The target is a group II intron maturase-specific domain-containing protein from Bacteroidota, possibly just one domain of it.

Target sequence: MSRKSKKGILSDLGKMNIHKKTRCTLQDLAMMLNSKIRGWINYYGKIKRKALKPVFYYLHHRIIKWILNRYKRFKRSRVLAVKWLRRITKEYPNMFYHWALGYQLT

Starting minibinder sequence: MDEILFQFVKSIIDEFDDDQKSFLKSQLEKNQKNLKKAFKEFFKFFPDLSYYEEAFFDIDDDNDDDDDDDDDEFIQELLPII

Predicted structure:
């Protein structure tokens, strides 16, 4: 995976501002993102599986920001938001395409 | 300690060569209570890795409960991995 391609993916994630899409449900976010995630994994993940790990940790960070913006009960508690998202990944391992492929939040 | 930031950092270190690892280790040892300063100096010295810099500071910057003791714990957990 080239440095330029990884820069492009991380830049795209930053620019999407998913953390501000508070009218979407988590399932809506998964539907929006899964086509991009599938493209990343199918094009880059077969050559260098480890190279996508930083991308998915960053994606999970942006999802955590979204959780904190959407659900006031988690406000200021990143720890609680992470715990909630971990439970969701175990209950719905196919909601995001990458969760069942070894890139889930652990 | 921010688990997502720690796993992000761990995952990018796997891509570093020996010079990059050695420089990062020396910056963390020099700045044992200031994680941001250590990584700012690291990315300044290795600008080809700057595509990770924006992601790192986005993750690190998101915590309103920031406490300098968390950087100390974070760095002590990270040093043996490098």
């Amino acid at each position: 995976m080239s440095r330029k391609s990884k820069k492009g993916i991380l830049s795209d994630l930053g620019k999407m501002n998913i953390h501000k899409k508070t009218r979407c449900t988590l399932q809506d976010l998964a539907m929006m993102l899964n086509s991009k995630i599938r493209g990343w994994i199918n094009y880059y993940g077969k050559i260098k599986r480890k190279a996508l790990k930083p991308v998915f940790y960053y994606l999970h960070h942006r999802i955590i920001k979204w959780i904190l913006n959407r659900y006031k009960r988690f406000k200021r508690s990143r720890v609680l938001a992470v715990k909630w998202l971990r439970r969701i990944t175990k209950e719905y391992p196919n909601m995001f395409y990458h969760w069942a492929l070894g890139y889930q939040l652990t | 300690m921010d688990e997502i930031l720690f796993q992000f950092v761990k995952s990018i270190i796997d891509e570093f060569d020996d010079d990059q690892k050695s420089f990062l280790k020396s910056q963390l040892e020099k700045n044992q209570k200031n994680l941001k300063k250590a990584f700012k100096e690291f990315f300044k010295f290795f600008p080809d890795l700057s595509y990770y810099e924006e992601a790192f500071f986005d993750i690190d910057d998101d915590n309103d409960d920031d406490d300098d003791d968390d950087d100390d714990e974070f760095i002590q957990e990270l040093l043996p991995i490098i």

All structures and binding outcomes here are computer predictions, not measurements.

## Mutant 1

Would the binder mutant Phe8Arg/Asp58Asn be predicted to bind less well than the baseline, which is the starting design?

Yes, far weaker binding is predicted, and no reliable pose emerges. In the baseline, binder Phe8 rests on target Pro54 and Tyr57, while binder Asp58 hydrogen-bonds to target Tyr58 and His61 and forms salt bridges with Arg62 and Lys65. Adding a positive charge and removing a negative one plausibly suits this basic surface poorly, though either swap could be responsible.

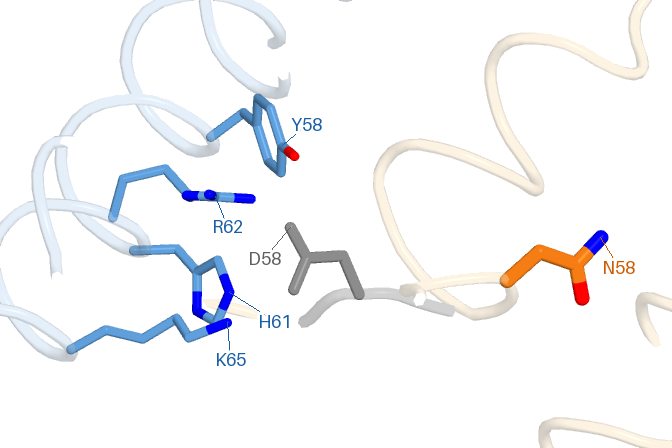
Asp58Asn near target Tyr58, His61, Arg62 and Lys65, with the mutant overlaid on the baseline pose (old side chain gray, new one orange, target residues blue). The close-ups each come from a single predicted structure, whose polar contacts are dashed; the discussion ignores those that don't recur across predictions.

## Mutant 2

Is Asp2Glu/Ser11Phe predicted to improve on the baseline?

No, it is a large step backward, with no dependable binding arrangement. Binder Asp2 pairs with target Arg78, and glutamate keeps the necessary charge. Binder Ser11, on the first helix, nestles against target Lys53, Pro54 and Tyr57, where a phenyl ring may not fit. Crowding is a reasonable guess, but neither swap is tested alone.

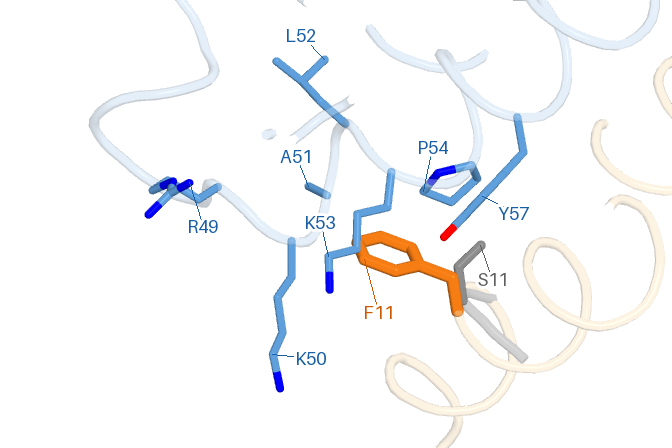
Ser11Phe near target Lys53, Pro54, Tyr57 and their neighbors, with the mutant overlaid on the baseline pose.

## Mutant 3

Might Ile59Thr/Asp65Trp be expected to bind more poorly?

Yes, much poorer binding is expected. Binder Ile59, on the fourth helix, packs against target Tyr58 and His61, whereas the smaller, polar threonine makes no lasting contact. In the binder's loop, Asp65 has no regular partner, and tryptophan only grazes target Arg76.

Binder Asp58 also lets go of target Tyr58, and binder Tyr52 of target Pro54. The lost packing probably outweighs gains such as a salt bridge from binder Glu3 to target Arg86.

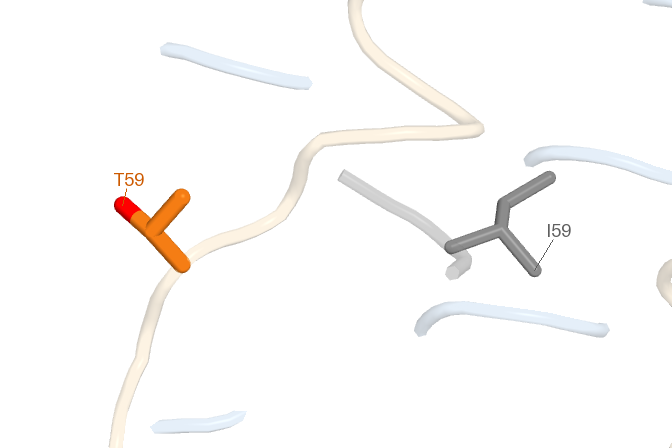
Ile59Thr, with the baseline binder overlaid on the new pose and no target residue close enough to draw.

## Mutant 4

Would Asp2Gln/Tyr52Val be predicted to bind less well than the baseline?

Yes, far weaker binding is predicted, and the complex cannot be modelled with confidence. Glutamine lacks the charge that binder Asp2 offers target Arg78. Binder Tyr52 hydrogen-bonds to target Lys6 and lies against Lys6, Leu10 and Pro54, and valine has neither its reach nor its hydroxyl. Either loss could matter.

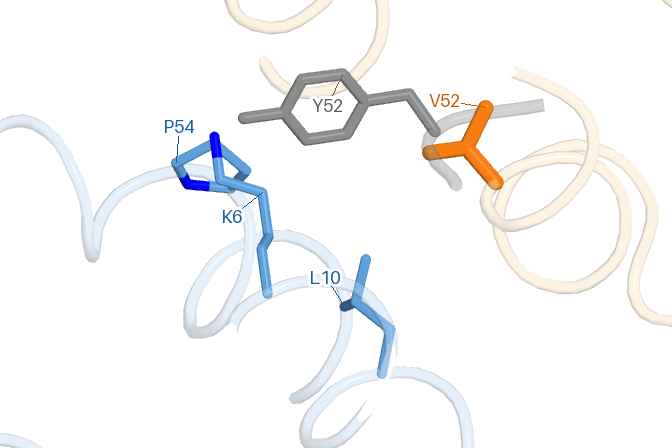
Tyr52Val with target Lys6, Leu10 and Pro54.

## Mutant 5

Is Ala55Val predicted to be an improvement?

No, it is a major setback. Both alanine and valine touch target Tyr58 from the binder's fourth helix. With valine, however, binder Asp58 loses its hydrogen bond and packing with that ring, and binder Ser11 leaves target Lys53. The branched side chain seems too bulky for a snug spot, disturbing contacts around it.

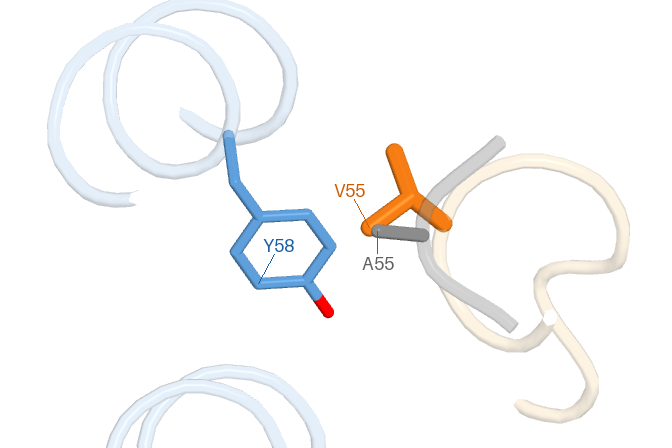
Ala55Val with target Tyr58.

## Mutant 6

Might Ile4Trp/Ile59Thr be expected to bind more poorly?

Yes, the expected drop is large. Binder Ile4 sits against target His61 and Leu105, while tryptophan keeps His61, adding a hydrogen bond, but gives up Leu105. Binder Thr59 again fails to replace isoleucine's packing on target Tyr58 and His61, and the hydrogen bond from binder Asp58 to target Tyr58 disappears. The recurring pattern casts suspicion on Thr59 without clearing Trp4.

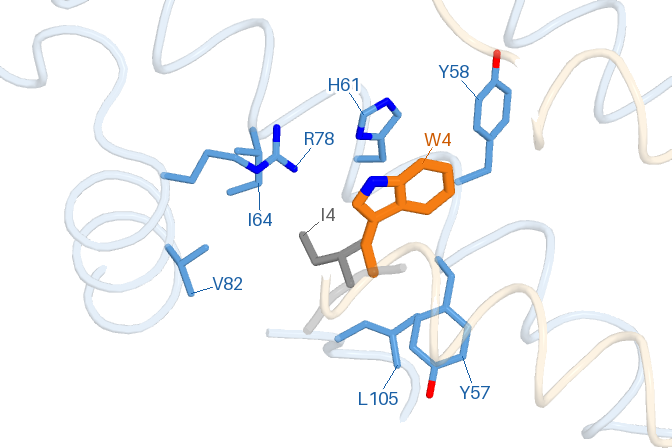
Ile4Trp among target residues including His61, Ile64 and Leu105.

## Mutant 7

Would Leu35Ile be predicted to bind less well than the baseline?

No, comparable binding is predicted. Position 35 lies on the binder's third helix, and neither side chain engages the target, which probably explains the tolerance. A salt bridge appears between binder Glu3 and target Arg86 without evident benefit. The baseline stays unchanged.

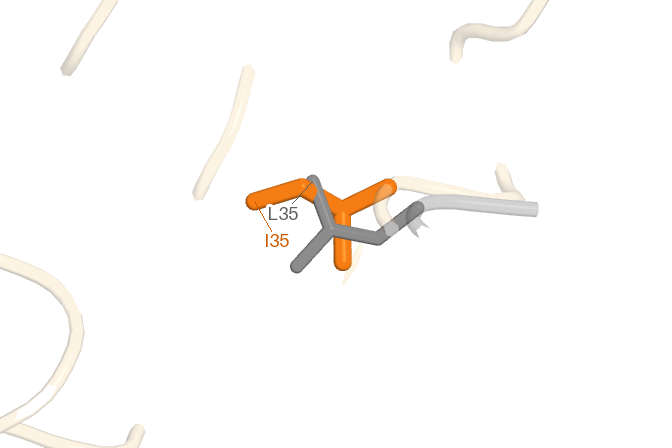
Leu35Ile, with no target residue close enough to draw.

## Mutant 8

Is Asp58Glu predicted to improve on the baseline?

No, it is a step backward. Like aspartate, binder Glu58 hydrogen-bonds to target Tyr58 and His61 and pairs with Arg62 and Lys65. Only a backbone hydrogen bond with His61 goes missing, so the contacts explain little. The longer, more flexible side chain may hold the same partners less comfortably.

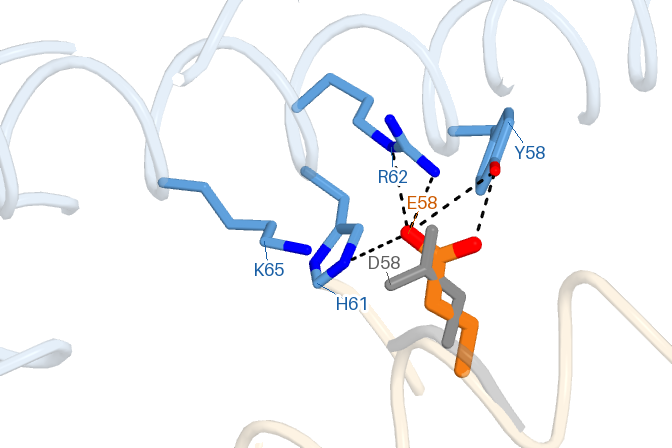
Asp58Glu with target Tyr58, His61, Arg62 and Lys65.

## Mutant 9

Might Tyr51Lys/Asp58Glu be expected to bind more poorly?

Yes, far poorer binding is expected, with no trustworthy pose. Binder Tyr51, on the fourth helix, lies against target Arg3, Lys6 and Lys7, so lysine would bring a positive charge into a positive cluster. Because Asp58Glu alone does less predicted harm, repulsion at position 51 plausibly deepens the loss.

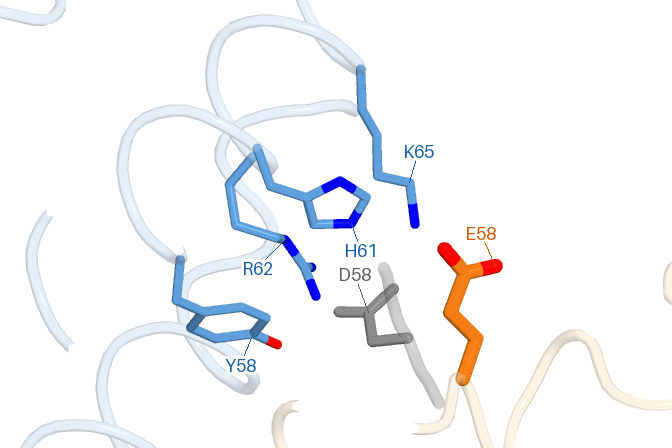
Asp58Glu near target Tyr58, His61, Arg62 and Lys65, with the mutant overlaid on the baseline pose.

## Mutant 10

Would Tyr51Ile be predicted to bind less well than the baseline?

No, better binding is predicted, and this mutant becomes the baseline. Binder Ile51 packs against target Arg3, Lys6 and Lys7 just as tyrosine does, so the partners alone do not explain the gain. Arginine and lysine have long hydrocarbon stems, and a compact nonpolar side chain may fit those well without the repulsion a lysine would bring.

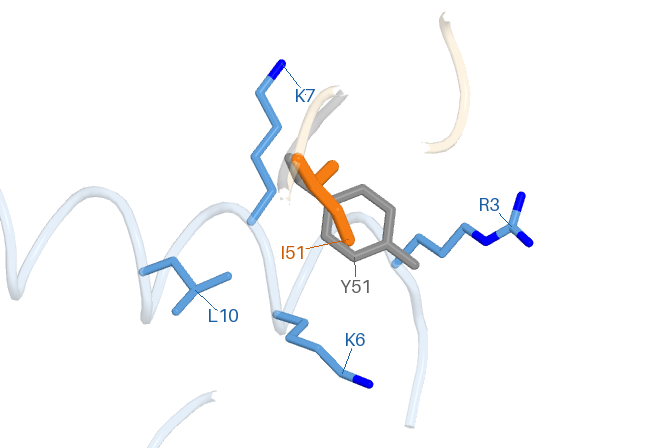
Tyr51Ile with target Arg3, Lys6, Lys7 and Leu10.

## Mutant 11

Is Asp2Tyr/Asn63Gln predicted to improve on the baseline that now carries Ile51?

Yes, it is an improvement, and both swaps are carried forward. Binder Asp2, just before the first helix, offers a salt bridge to target Arg78. Tyrosine instead packs against Arg78 and His61 and hydrogen-bonds to His61. Binder loop position 63 only brushes target Arg78 with either amide.

Binder Ile4 also gains target His60, and binder Asp62 picks up a hydrogen bond to target His61 as binder Asp58 loses one. The contacts point to Tyr2, but this pair alone cannot assign the credit.

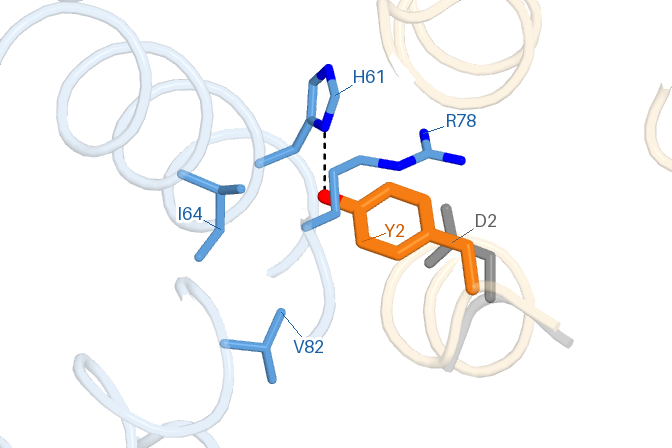
Asp2Tyr with target His61, Ile64, Arg78 and Val82.

## Mutant 12

Might Tyr2Asp be expected to bind more poorly than the new baseline?

Yes, much poorer binding is expected. Binder Asp2 restores the salt bridge to target Arg78 but gives up the ring's packing and its hydrogen bond to target His61. Binder Ile51 also slips off target Lys6. Since Gln63 remains, this isolates the value of Tyr2: a polar aromatic spanning both target residues apparently serves better than a simple charge pair.

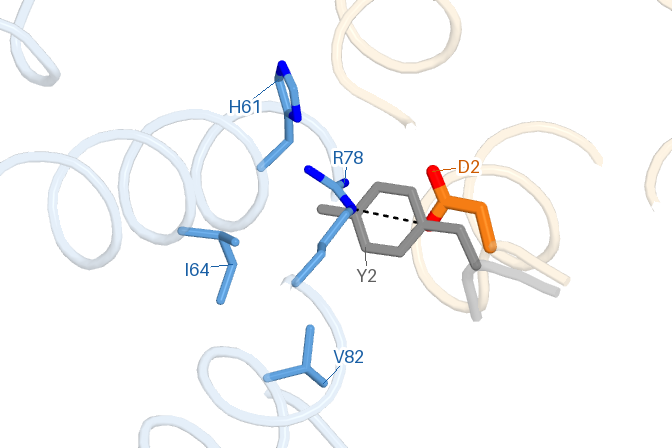
Tyr2Asp with target His61, Ile64, Arg78 and Val82.

## Mutant 13

Would Tyr2Asp/Glu15Gln be predicted to bind less well than the baseline?

Yes, far weaker binding is predicted. Binder position 2 again trades its hold on target His61 for a salt bridge to Arg78. Binder Glu15 pairs with target Lys6, whereas neutral glutamine merely skims Arg3, Lys6 and Lys7.

The binder also shifts: its Phe8 moves from target Pro54 and Tyr57 to Tyr58, and its Ile4 from target Leu105 to Val82. Glu15 may help fix the pose, but Tyr2Asp alone already brings a large predicted loss.

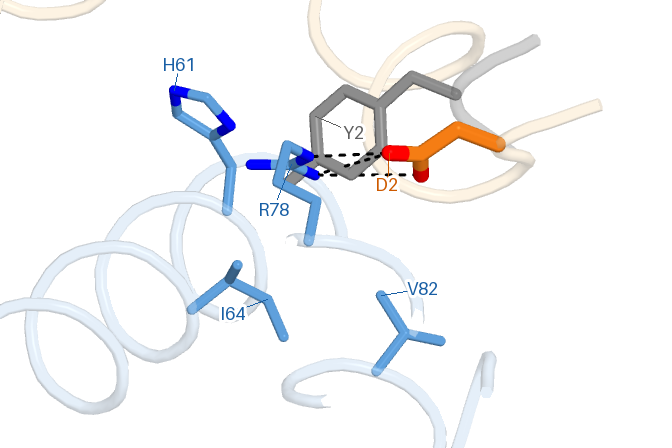
Tyr2Asp with target His61, Ile64, Arg78 and Val82.

## Mutant 14

Is Leu78Ile predicted to be an improvement?

No, the two are roughly equal, and the baseline keeps leucine. Position 78, on the binder's fifth helix, has no consistent target contact with either residue, so little change makes sense. Target His61 loses its hydrogen bond with binder Asp62 and gains a backbone one with binder Asp58, to no clear effect.

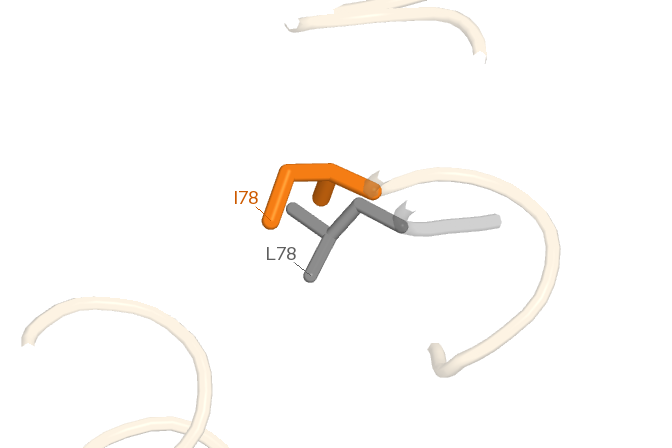
Leu78Ile, with no target residue close enough to draw.

## Mutant 15

Might Tyr2Asp/Leu35Ile be expected to bind more poorly?

Yes, a steep decline is expected. Binder Asp2 engages target Arg78 but not His61, and binder position 35 remains out of contact. Binder Ile4 loses target His60, and binder Ile51 loses target Lys6. Renewed hydrogen bonding between binder Asp58 and target His61 does not compensate. Given the earlier single swaps, losing Tyr2 is the likely cause.

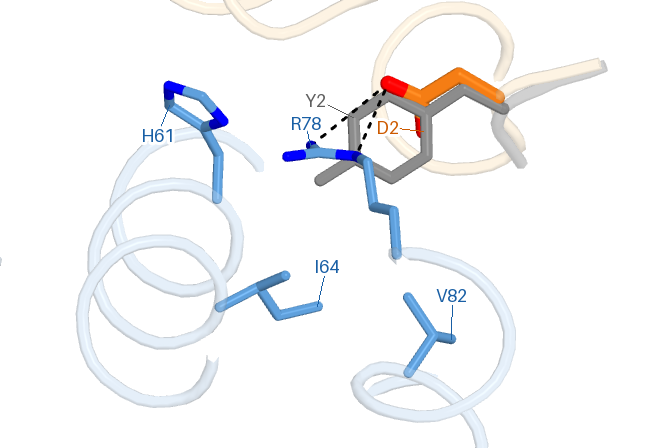
Tyr2Asp with target His61, Ile64, Arg78 and Val82.

## Mutant 16

Would Ser11Gly/Gln63Asn be predicted to bind less well than the baseline?

Yes, much weaker binding is predicted, and no convincing pose is found. Glycine removes the side chain that binder Ser11 sets against target Lys53, Pro54 and Tyr57, and it may loosen the first helix. Binder Gln63 has only a glancing contact with target Arg78, and asparagine was tolerated there earlier. Ser11Gly is therefore the stronger suspect, though it is not isolated.

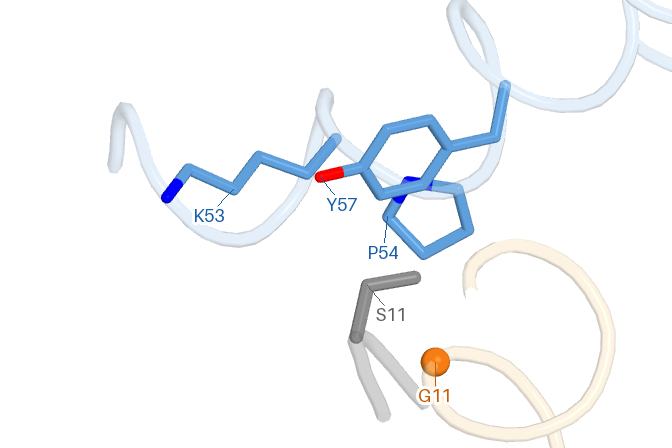
Ser11Gly with target Lys53, Pro54 and Tyr57.

## What the target wants

The best design overall is Asp2Tyr/Tyr51Ile/Asn63Gln, which has a confidently modelled interface and is predicted to bind far better than the starting design.

Final sequence: MYEILFQFVKSIIDEFDDDQKSFLKSQLEKNQKNLKKAFKEFFKFFPDLSIYEEAFFDIDDDQDDDDDDDDDEFIQELLPII

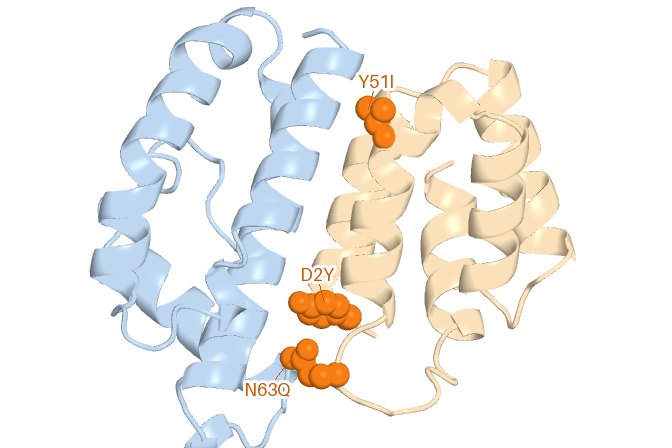
The whole final complex, with the target pale blue, the binder pale orange and the side chains that differ from the start as orange spheres.

The predictions favor a binder whose first and fourth helices cover the target's Pro54, Tyr57, Tyr58 and His61, with acidic residues meeting the surrounding lysines and arginines. The clearest preferences in the binder are tyrosine at 2, spanning target His61 and Arg78; isoleucine at 51, against target Arg3, Lys6 and Lys7; small alanine at 55; and aspartate rather than glutamate at 58, beside target Arg62 and Lys65.

With less certainty, since they changed only in pairs, the predictions favor keeping binder Ile4, Phe8, Tyr52 and Ile59 for packing, a small serine at 11, and Glu15 to meet target Lys6. Binder Glu3 and Asp64 supply further modelled salt bridges, to target Arg86 and Arg78 respectively. Gln63 has no demonstrated benefit of its own, and conservative swaps at binder positions 35 and 78 make little predicted difference.

The predictions argue against extra bulk at binder position 55 and a return to aspartate at 2. More tentatively, they discourage positive charges at 8 or 51, smaller side chains at 52 or 59, and either a large ring or glycine at 11.